Student: The target is a STAS/SEC14 domain-containing protein from Nostoc, and the sequence may be one domain of it.
Target: MVNIIDNLEQSYCVIQIGEEVTEQDTQNYLARFTHLINHQERIGFAFQYLGGKPRKSKAGEKMEGEWLRVHKKELEKYCLGIAMVTSPSIESLLKRIILKGAGKRLFGCDCELFYSLDKAEEWFKTRSQSR
The starting binder is an antibody Fv, given as heavy and light variable chains.
Starting design: VH: EVKLHQSGAELVNPGASVKISCKAPGYTTIILYIEWVKQRPGHGLEWIGEILMMSNLANYNEKFKDKATFTADTSSNTAYMQLSSLTSDDSAVYYCAKYNYSYWGQGTTVTVSS VL: DIELTQSPSSMYASLGERVTITCKASQDVKRRVNWFQQKPGKSPKTLIYHADDLNDGVPSRFSGSGSGQDYSLIISSLEFEDMGIYYCLQRGRYSFTFGGGTKLELK

Predicted starting complex, target first:
């Protein structure tokens, strides 16, 4: 399950990710991301994990990887940042990703861990004002 | 190095329809917009619209929304543009291009006979 | 809808001359501007994207600049093979717009 909540007046979008992510879920949210990064002035993305590590198909994971490679320059120029909003069941995994620097290397933009959506929103507000 | 290959030239009657193809090998094409562009002699370039192949999400220039229809076949990495109700104003070279216009197809000449 | 005013519409220039072509948008397009070259009977070729990013394989004598509403394509030293028509494109809004073109001819 993937649910998308737009907060475009506040320059960010929330992606709520459950424990089961179908290939169709992946296609839907990547299509939304493609639209947002190509047509919005500037936009932040908050991944809100509702449970543990999402179970995804290999085809879905490949699609995500290729999407990131293709859009890396657009993310560098137009993305305010990637916020990973953790839950207790996924926190250790997300910390390892952030500490390894893999987020910045993969997304081409800053990537940070947050314990609440409110803190992620504050982070996007600060970044939007610096431009 | 993804090359875009378009279908060949078309000679068609007024009122008919034509369907132009744009094939781009490689998985990355289906996760990008394919742009469609019209060029009439002496009239420069006009944006017709775009399609995101993976979702069939299309955005149309308002001028062309009743003229052009975009579709895609992800299994063949091919995007299509159908032009309907052809008139002499539709005689042009039509291009497809990748998102950000880094690569262009070779063009497809459509000639609407008298 | 965003209008692009490209200037000049045509020009003559000598080999080795510095050439500047301008593109003015009716609104801020956030550096989402591309530049193309088209030779007779050929498809357009991308020179510049994102206002100043040189496309792979494009000679370094080409450069782009600009922000907001004002953008330029610069050829630092004109070569014979640079003759053709040049176009700008804005992608800062949903409905994309091409400039009217600049025909560049040898003096």
């Amino acid at each position: 399950m993937v649910n998308i909540i737009d907060n475009l007046e506040q320059s960010y979008c929330v992606i709520q990710i459950g424990e089961e992510v179908t290939e169709q879920d992946t296609q839907n949210y990547l299509a939304r991301f493609t639209h947002l990064i190509n047509h919005q002035e500037r936009i932040g993305f908050a991944f809100q994990y509702l449970g543990g590590k999402p179970r995804k198909s290999k085809a879905g994971e490949k699609m995500e990887g290729e999407w990131l490679r293709v859009h890396k320059k657009e993310l560098e120029k137009y993305c305010l940042g990637i916020a990973m909003v953790t839950s207790p069941s996924i926190e250790s995994l997300l910390k390892r990703i952030i500490l390894k620097g893999a987020g910045k290397r993969l997304f081409g933009c800053d990537c940070e861990l947050f314990y609440s959506l409110d803190k992620a929103e504050e982070w996007f507000k600060t970044r939007s004002q610096s431009r | 190095e993804v090359k875009l290959h378009q279908s060949g030239a078309e000679l068609v009657n007024p009122g008919a329809s034509v369907k132009i193809s744009c094939k781009a090998p490689g998985y990355t094409t289906i996760i990008l917009y394919i742009e469609w562009v019209k060029q009439r002699p002496g009239h420069g370039l006009e944006w017709i619209g775009e399609i995101l192949m993976m979702s069939n999400l299309a955005n149309y220039n308002e001028k062309f929304k009743d003229k052009a229809t975009f579709t895609a076949d992800t299994s063949s990495n091919t995007a299509y543009m159908q032009l309907s109700s052809l008139t002499s104003d539709d005689s042009a070279v039509y291009y497809c291009a990748k998102y950000n216009y880094s690569y262009w197809g070779q063009g497809t000449t459509v000639t609407v006979s008298s | 809808d965003i209008e692009l005013t490209q200037s000049p519409s045509s020009m003559y220039a000598s080999l080795g001359e510095r050439v500047t072509i301008t593109c003015k948008a009716s609104q801020d397009v956030k550096r989402r501007v591309n530049w193309f070259q088209q030779k007779p009977g050929k498809s357009p070729k991308t020179l510049i994207y994102h206002a100043d990013d040189l496309n792979d394989g494009v000679p370094s004598r080409f450069s782009g600049s600009g922000s907001g509403q004002d953008y330029s394509l610069i050829i630092s030293s004109l070569e014979f093979e640079d003759m053709g028509i040049y176009y700008c494109l804005q992608r800062g809004r949903y409905s994309f717009t091409f400039g009217g073109g600049t025909k560049l001819e040898l003096k």
Where on the target does it sit?

Tutor: Mostly on helices. One stretch runs from Q27 to H39, another from A59 to Y78, and Q40 and E41 lie in a loop. The surface is mixed: L30, A31, W67 and V70 offer greasy contact, while E41, E66, K73, E74 and K77 carry charge. Residues are numbered straight along each chain, not by an antibody scheme. The structures and the binding results are all computed; nothing here has been measured. Each trial is compared with the reference, the best design so far.

Student: Trial 1 makes heavy Y33->Q + L52->Y. What do those residues touch?

Tutor: Y33, in CDR-H1, rests against the target's T34. L52, in CDR-H2, touches A31 and T34. The pair is predicted to leave binding about unchanged, so the reference stays. Q33 and Y52 keep those same contacts, while neighbors L32, M54 and Y99 each lose one. Both new side chains are probably large enough to reach the same helix.

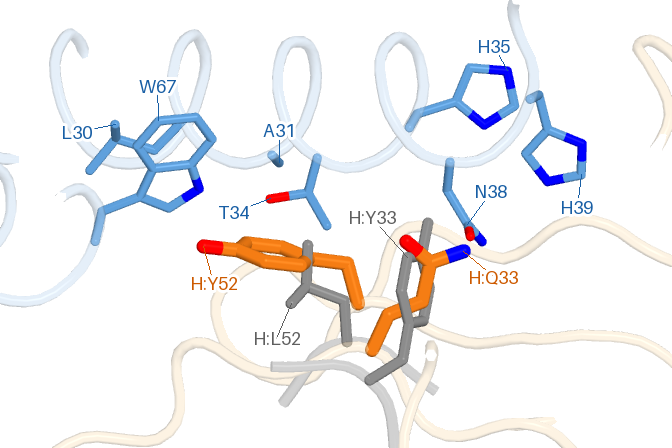
Close-up of heavy Y33->Q + L52->Y near target residues A31, T34 and H39, with the old side chains gray, the new ones orange and the target's residues blue. Here and below, any dashes link polar atoms that lie close in one sampled model; some don't hold up in repeat predictions, and the text doesn't count them.

Student: Trial 2 tries heavy Y33->K + L52->V with light Y49->G.

Tutor: The heavy positions are the ones at T34 and A31. Light Y49, a framework residue, hydrogen-bonds to K73. Together the three mutations are predicted to impair binding severely, and the reference is kept. The model finds no reliable placement for the variant, so there are no new contacts to read. Glycine has no side chain to replace tyrosine's bond, which may contribute, but the trial cannot separate the three.

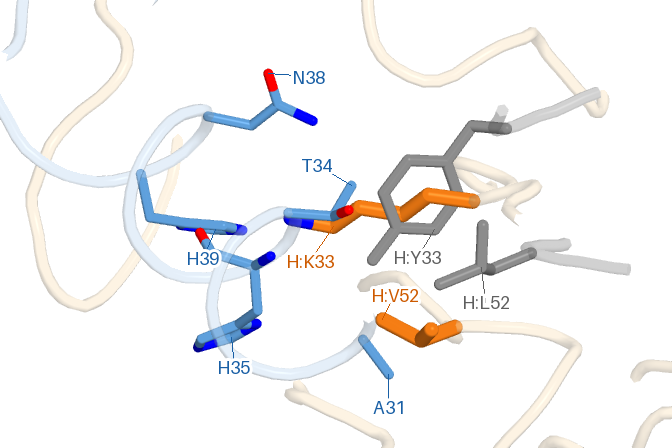
Close-up of heavy Y33->K + L52->V, with target residues A31, T34, H35, N38 and H39.

Student: Trial 3 pairs heavy M54->L with light R32->S. What is at stake?

Tutor: M54, in CDR-H2, touches Q27 and L30. Light R32, in CDR-L1, does more: its side chain hydrogen-bonds to the backbone of I37, N38 and Q40, and it also touches Y78. Binding is predicted to be impaired, and the reference does not change. No dependable pose emerges. Serine is much shorter than arginine and uncharged, so it probably cannot replace that set of bonds, though M54->L may share the blame.

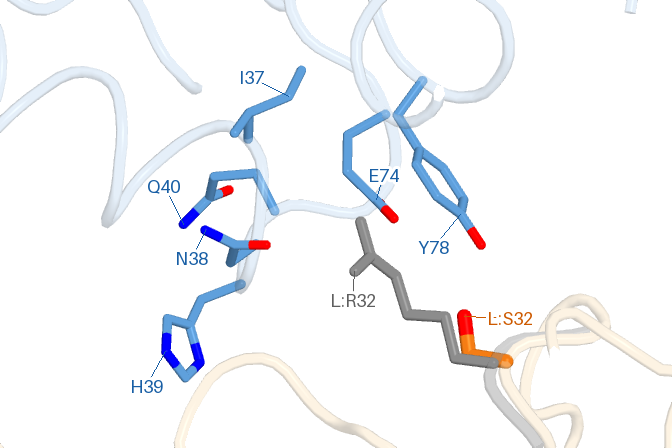
Close-up of light R32->S, laid onto the earlier design's pose, with target residues I37, N38, Q40 and Y78.

Student: Trial 4 has heavy Y27->A + Y33->T + E50->D.

Tutor: Y27, in CDR-H1, lies against E66; Y33 touches T34; and E50, in CDR-H2, hydrogen-bonds to H39. The trio is predicted to impair binding by a large margin, so the reference stands. The variant's position is unresolved. All three replacements are smaller, so lost reach is a plausible cause, but no single one can be blamed.

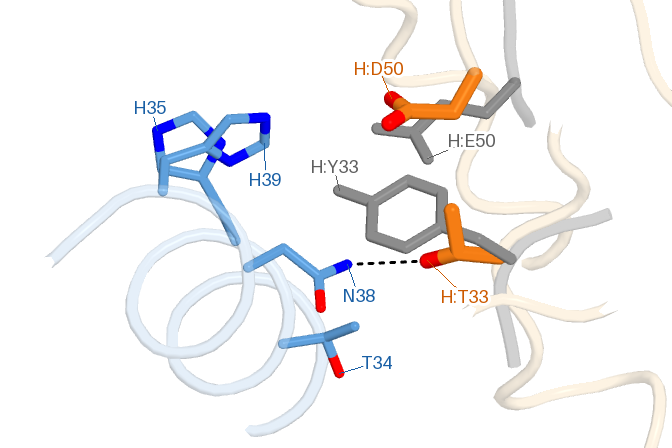
Close-up of heavy Y33->T + E50->D, with target residues T34, H35, N38 and H39.

Student: Trial 5 is heavy I31->T + Y33->K plus light Y94->F.

Tutor: I31, in CDR-H1, sits against E66, W67 and V70. Y33 is at T34, and light Y94, in CDR-L3, only grazes H35 and H39. A severe loss of binding is predicted, and the reference holds. Again the model cannot settle the complex. Threonine is more polar than isoleucine, which may suit W67 and V70 poorly; the lysine is another suspect.

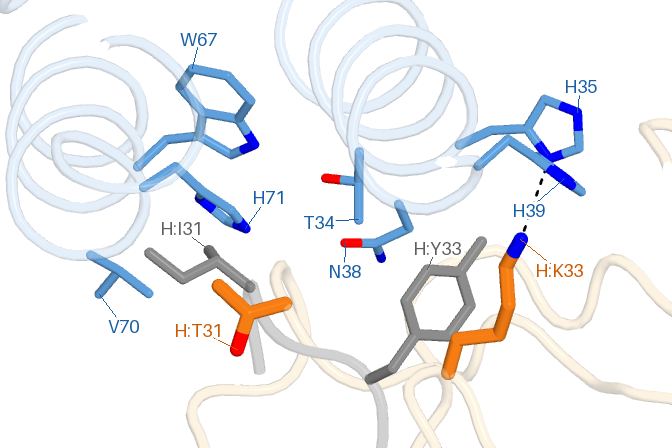
Close-up of heavy I31->T + Y33->K, with target residues T34, W67, V70 and H71.

Student: Trial 6 stays in CDR-L3, with light R91->Y + F96->S.

Tutor: Both have light contact with the target, R91 with N38 and F96 with H39. Even so, the pair is predicted to impair binding drastically, leaving the reference in place. Such slim contacts don't explain so large a drop, and the variant has no trustworthy pose to consult.

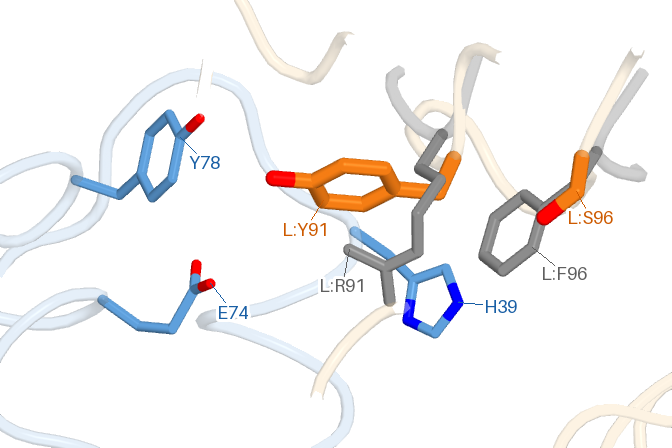
Close-up of light R91->Y + F96->S, with target residues H39, E74 and Y78.

Student: Trial 7 changes heavy N100->R and light R31->E.

Tutor: N100, in CDR-H3, has no steady contact with the target. Light R31, in CDR-L1, just brushes Y78. This pair is predicted to improve binding greatly and becomes the new reference. R100 now forms a salt bridge with E74 and touches K73, while E31 makes a backbone hydrogen bond to Y78. Light H50 also gains contacts with E74 and K77, although light K30 loses its salt bridge with E41 and Y49 its bond to K73. Opposite charges meeting at E74 probably help, but the trial doesn't divide the credit.

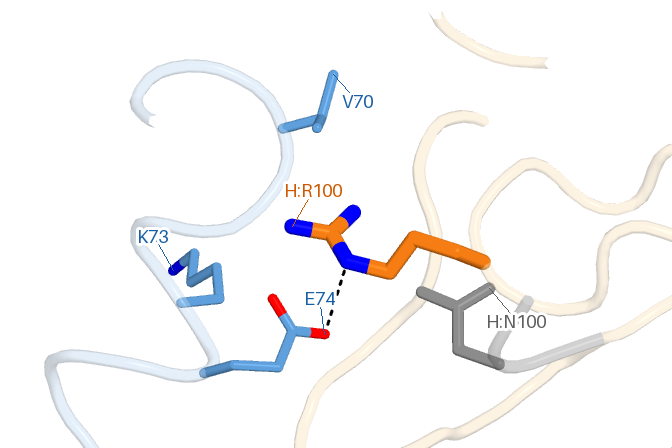
Close-up of heavy N100->R, with target residues V70, K73 and E74.

Student: Trial 8 is a single mutation, light K30->H.

Tutor: In the new reference, K30 touches E41 and makes a backbone hydrogen bond to Y78. Binding is predicted to stay about the same, so the mutation is not carried forward. H30 keeps both contacts, which fits the flat result. Heavy Y33 and light R91 pick up extra contacts, with no clear predicted benefit.

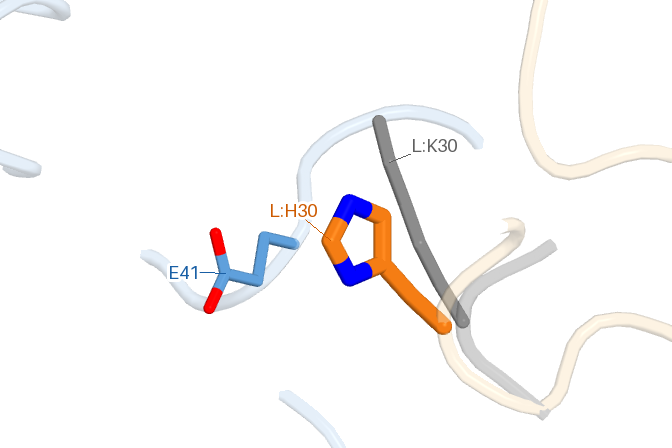
Close-up of light K30->H beside target residue E41.

Student: Trial 9 goes to the heavy chain, M54->V + Y101->L.

Tutor: M54 now touches Q27, L30 and A31, and Y101, in CDR-H3, touches V70. The pair is predicted to impair binding, and the reference remains. V54 keeps only Q27, and L101 has no steady contact. Valine is shorter than methionine, so lost reach is a likely part of it.

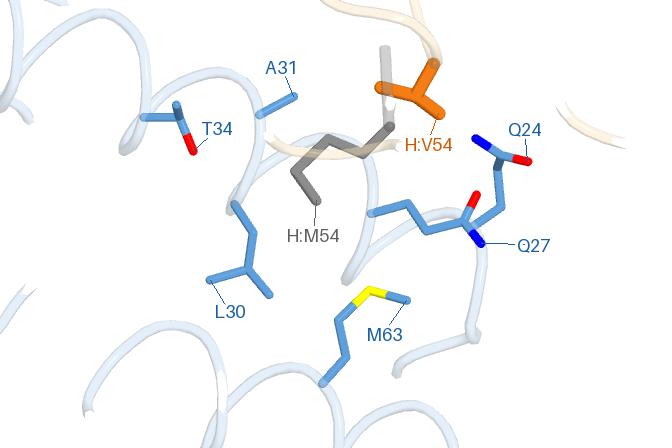
Close-up of heavy M54->V, with target residues Q27, L30 and A31.

Student: Trial 10 returns to light R32, now R32->M, with F96->N.

Tutor: R32 still bonds to the backbone of I37, N38 and Q40, and it touches N38, H39 and Y78. F96 now rests against H39. The prediction is badly impaired binding, with no change of reference. No firm pose is available. Methionine has length but no charge and little ability to hydrogen-bond, so the arginine's bonds are probably missed; F96->N could also matter.

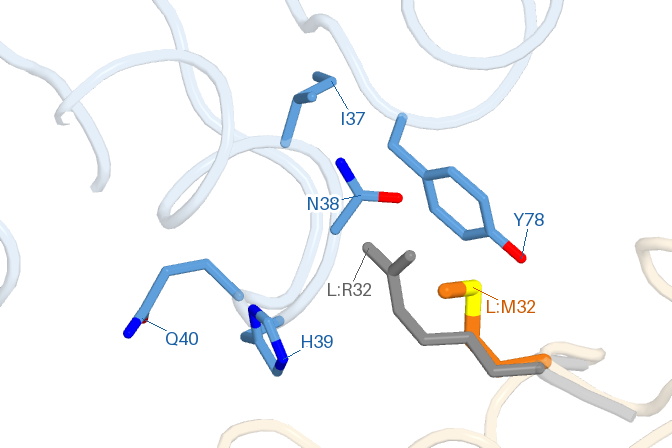
Close-up of light R32->M, laid onto the earlier design's pose, with target residues I37, N38, H39, Q40 and Y78.

Student: Trial 11 puts heavy Y33->R together with Y101->W.

Tutor: Y33 touches T34 and H39, and Y101 touches V70. Binding is predicted to suffer heavily, so the reference is retained. The model does not place the variant convincingly. A positive charge at 33 may fit poorly here, as both lysine trials also fared badly, but each of those came with other mutations too.

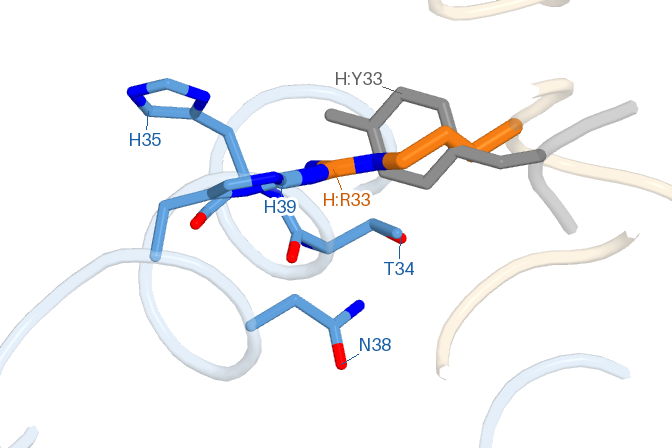
Close-up of heavy Y33->R, with target residues T34, H35, N38 and H39.

Student: Trial 12 is heavy I31->L alone.

Tutor: I31 touches E66, W67 and V70, and its backbone hydrogen-bonds to H71. The swap is predicted to improve binding, and it sets a new reference. L31 keeps E66, W67 and the H71 bond, and trades V70 for M63, while neighboring T28 picks up V70. Leucine is just as greasy as isoleucine but differently shaped, which may suit this patch better.

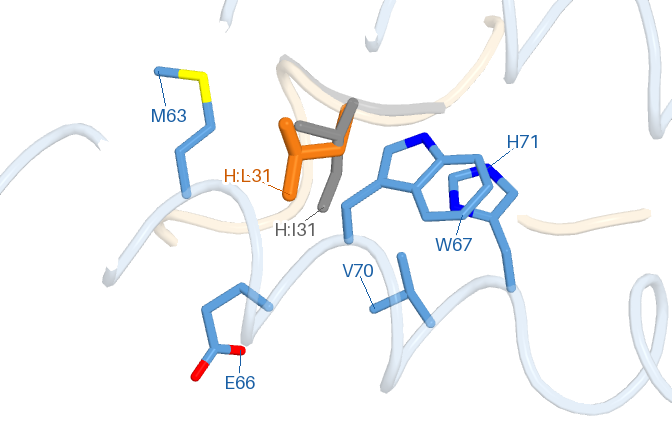
Close-up of heavy I31->L, with target residues M63, E66, W67, V70 and H71.

Student: Trial 13 combines heavy S55->M with light Y94->F + F96->Y.

Tutor: S55, in CDR-H2, merely skims A31. Light Y94 hydrogen-bonds to H39 and rests on it, and F96 also rests on H39. Together they are predicted to impair binding, and the reference keeps its place. M55 gains Q27 and A31, and Y96 takes up a bond to H39, but F94, lacking a hydroxyl, loses its steady contact. Heavy L31 also loses W67. Which change costs most is unclear.

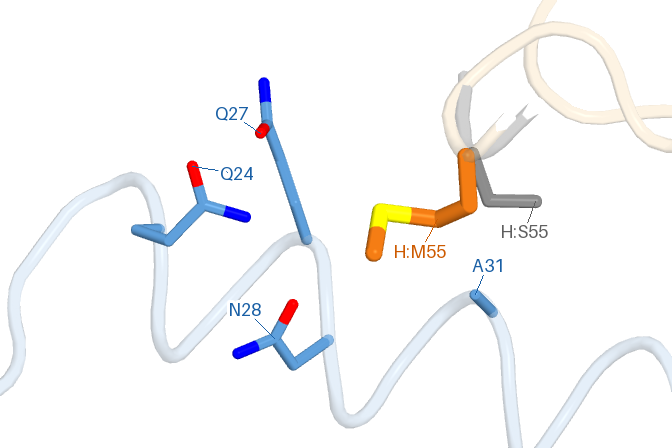
Close-up of heavy S55->M, with target residues Q27 and A31.

Student: Trial 14 is heavy L31->S + Y33->Q.

Tutor: L31 touches M63, E66 and W67, with its backbone bond to H71; Y33 touches T34 and H39. A steep loss of binding is predicted, and the reference is unchanged. No clear pose results. Since Y33->Q was tolerated beside L52->Y in trial 1, the small, polar serine at 31 is the likelier culprit, though not a proven one.

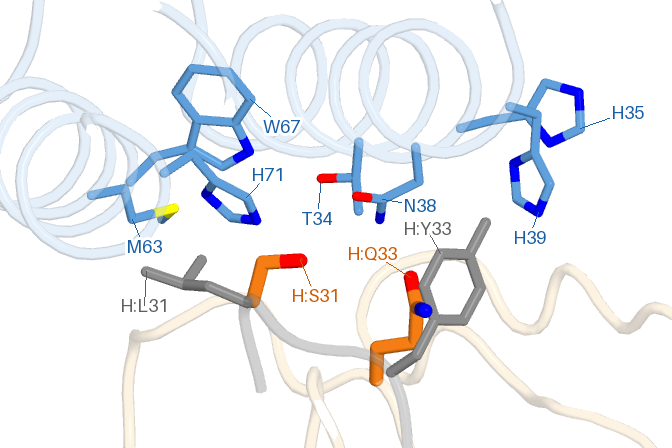
Close-up of heavy L31->S + Y33->Q, with target residues T34, H39, M63, W67 and H71.

Student: Trial 15 has heavy L32->V with light K30->H + D53->N.

Tutor: L32, in CDR-H1, touches V70. K30 has its contact with E41 and backbone bond to Y78, and D53, in CDR-L2, has no steady contact. The set is predicted to improve binding and becomes the reference. V32 and H30 keep the old contacts, N53 still has none, and light D52 loses a salt bridge with K77. The contacts don't explain the gain. K30->H alone made no clear difference earlier, so the source remains open.

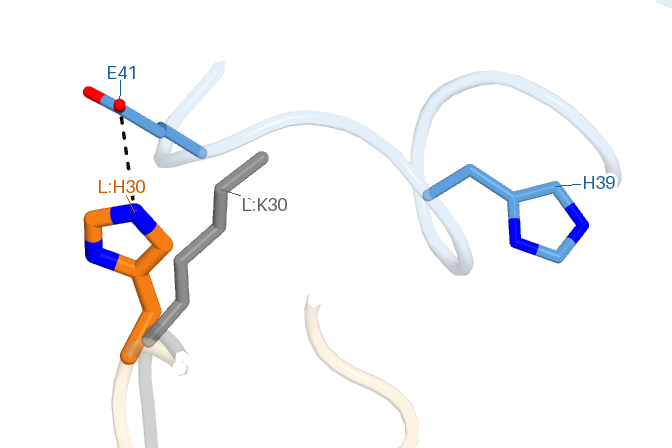
Close-up of light K30->H, with target residues H39 and E41.

Student: Trial 16 makes light H50->E.

Tutor: H50, in CDR-L2, touches K73, E74, K77 and Y78, and hydrogen-bonds to E74. The mutation is predicted to impair binding, so the reference stays. E50 gains bonds to Y78 and, through its backbone, to K77, but it puts a negative charge close to E74. Repulsion there is the probable cost.

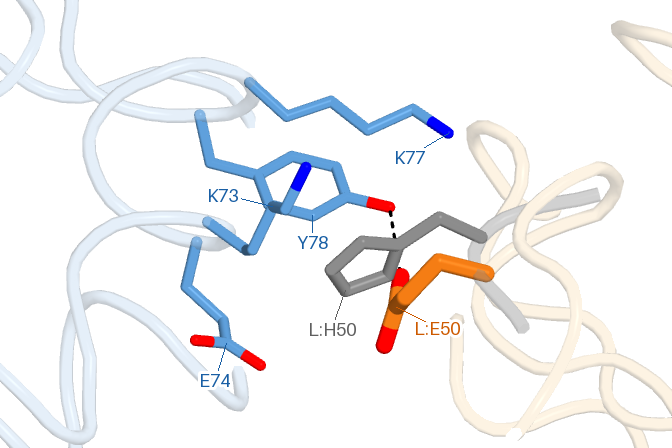
Close-up of light H50->E, with target residues K73, E74, K77 and Y78.

Student: Which design is the overall best?

Tutor: The one from trial 15, predicted to bind far better than the start. It carries heavy I31->L + L32->V + N100->R and light K30->H + R31->E + D53->N.
Final design: VH: EVKLHQSGAELVNPGASVKISCKAPGYTTILVYIEWVKQRPGHGLEWIGEILMMSNLANYNEKFKDKATFTADTSSNTAYMQLSSLTSDDSAVYYCAKYRYSYWGQGTTVTVSS VL: DIELTQSPSSMYASLGERVTITCKASQDVHERVNWFQQKPGKSPKTLIYHADNLNDGVPSRFSGSGSGQDYSLIISSLEFEDMGIYYCLQRGRYSFTFGGGTKLELK

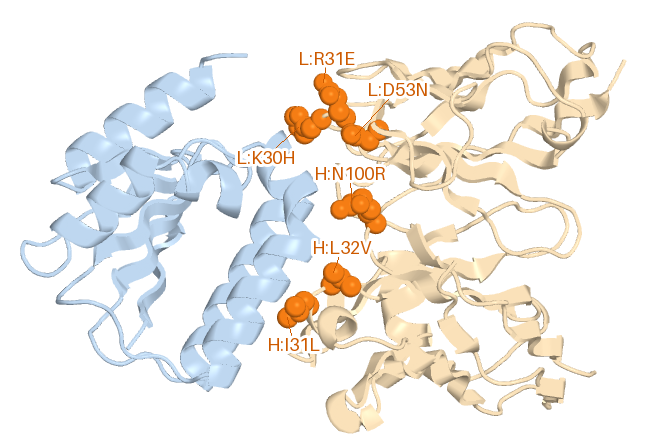
The whole final complex, with the target pale blue, the binder pale orange and the side chains that differ from the start shown as orange spheres.

Student: So what does this target want from a binder?

Tutor: The predictions favor a greasy side chain at heavy 31, against E66 and W67: leucine beats isoleucine on its own, while threonine and serine appear only in failing combinations. At heavy 100, they favor arginine facing E74, though it arrived together with light R31->E. Light 50 should stay histidine, because glutamate beside E74 is costly even alone. Light R32 looks worth keeping for its bonds to the backbone of I37, N38 and Q40; serine and methionine both came with losses, each alongside another mutation. Heavy Y33 is best left alone: glutamine can pass, but lysine, arginine and threonine all sat in poor combinations. Keeping heavy M54, and light Y94 and F96 at H39, is also the safer choice, with the same doubt about shared blame. Light 30 is freer, since lysine and histidine do about equally well. Above all, avoid negative charge near E74 and small or polar side chains against W67.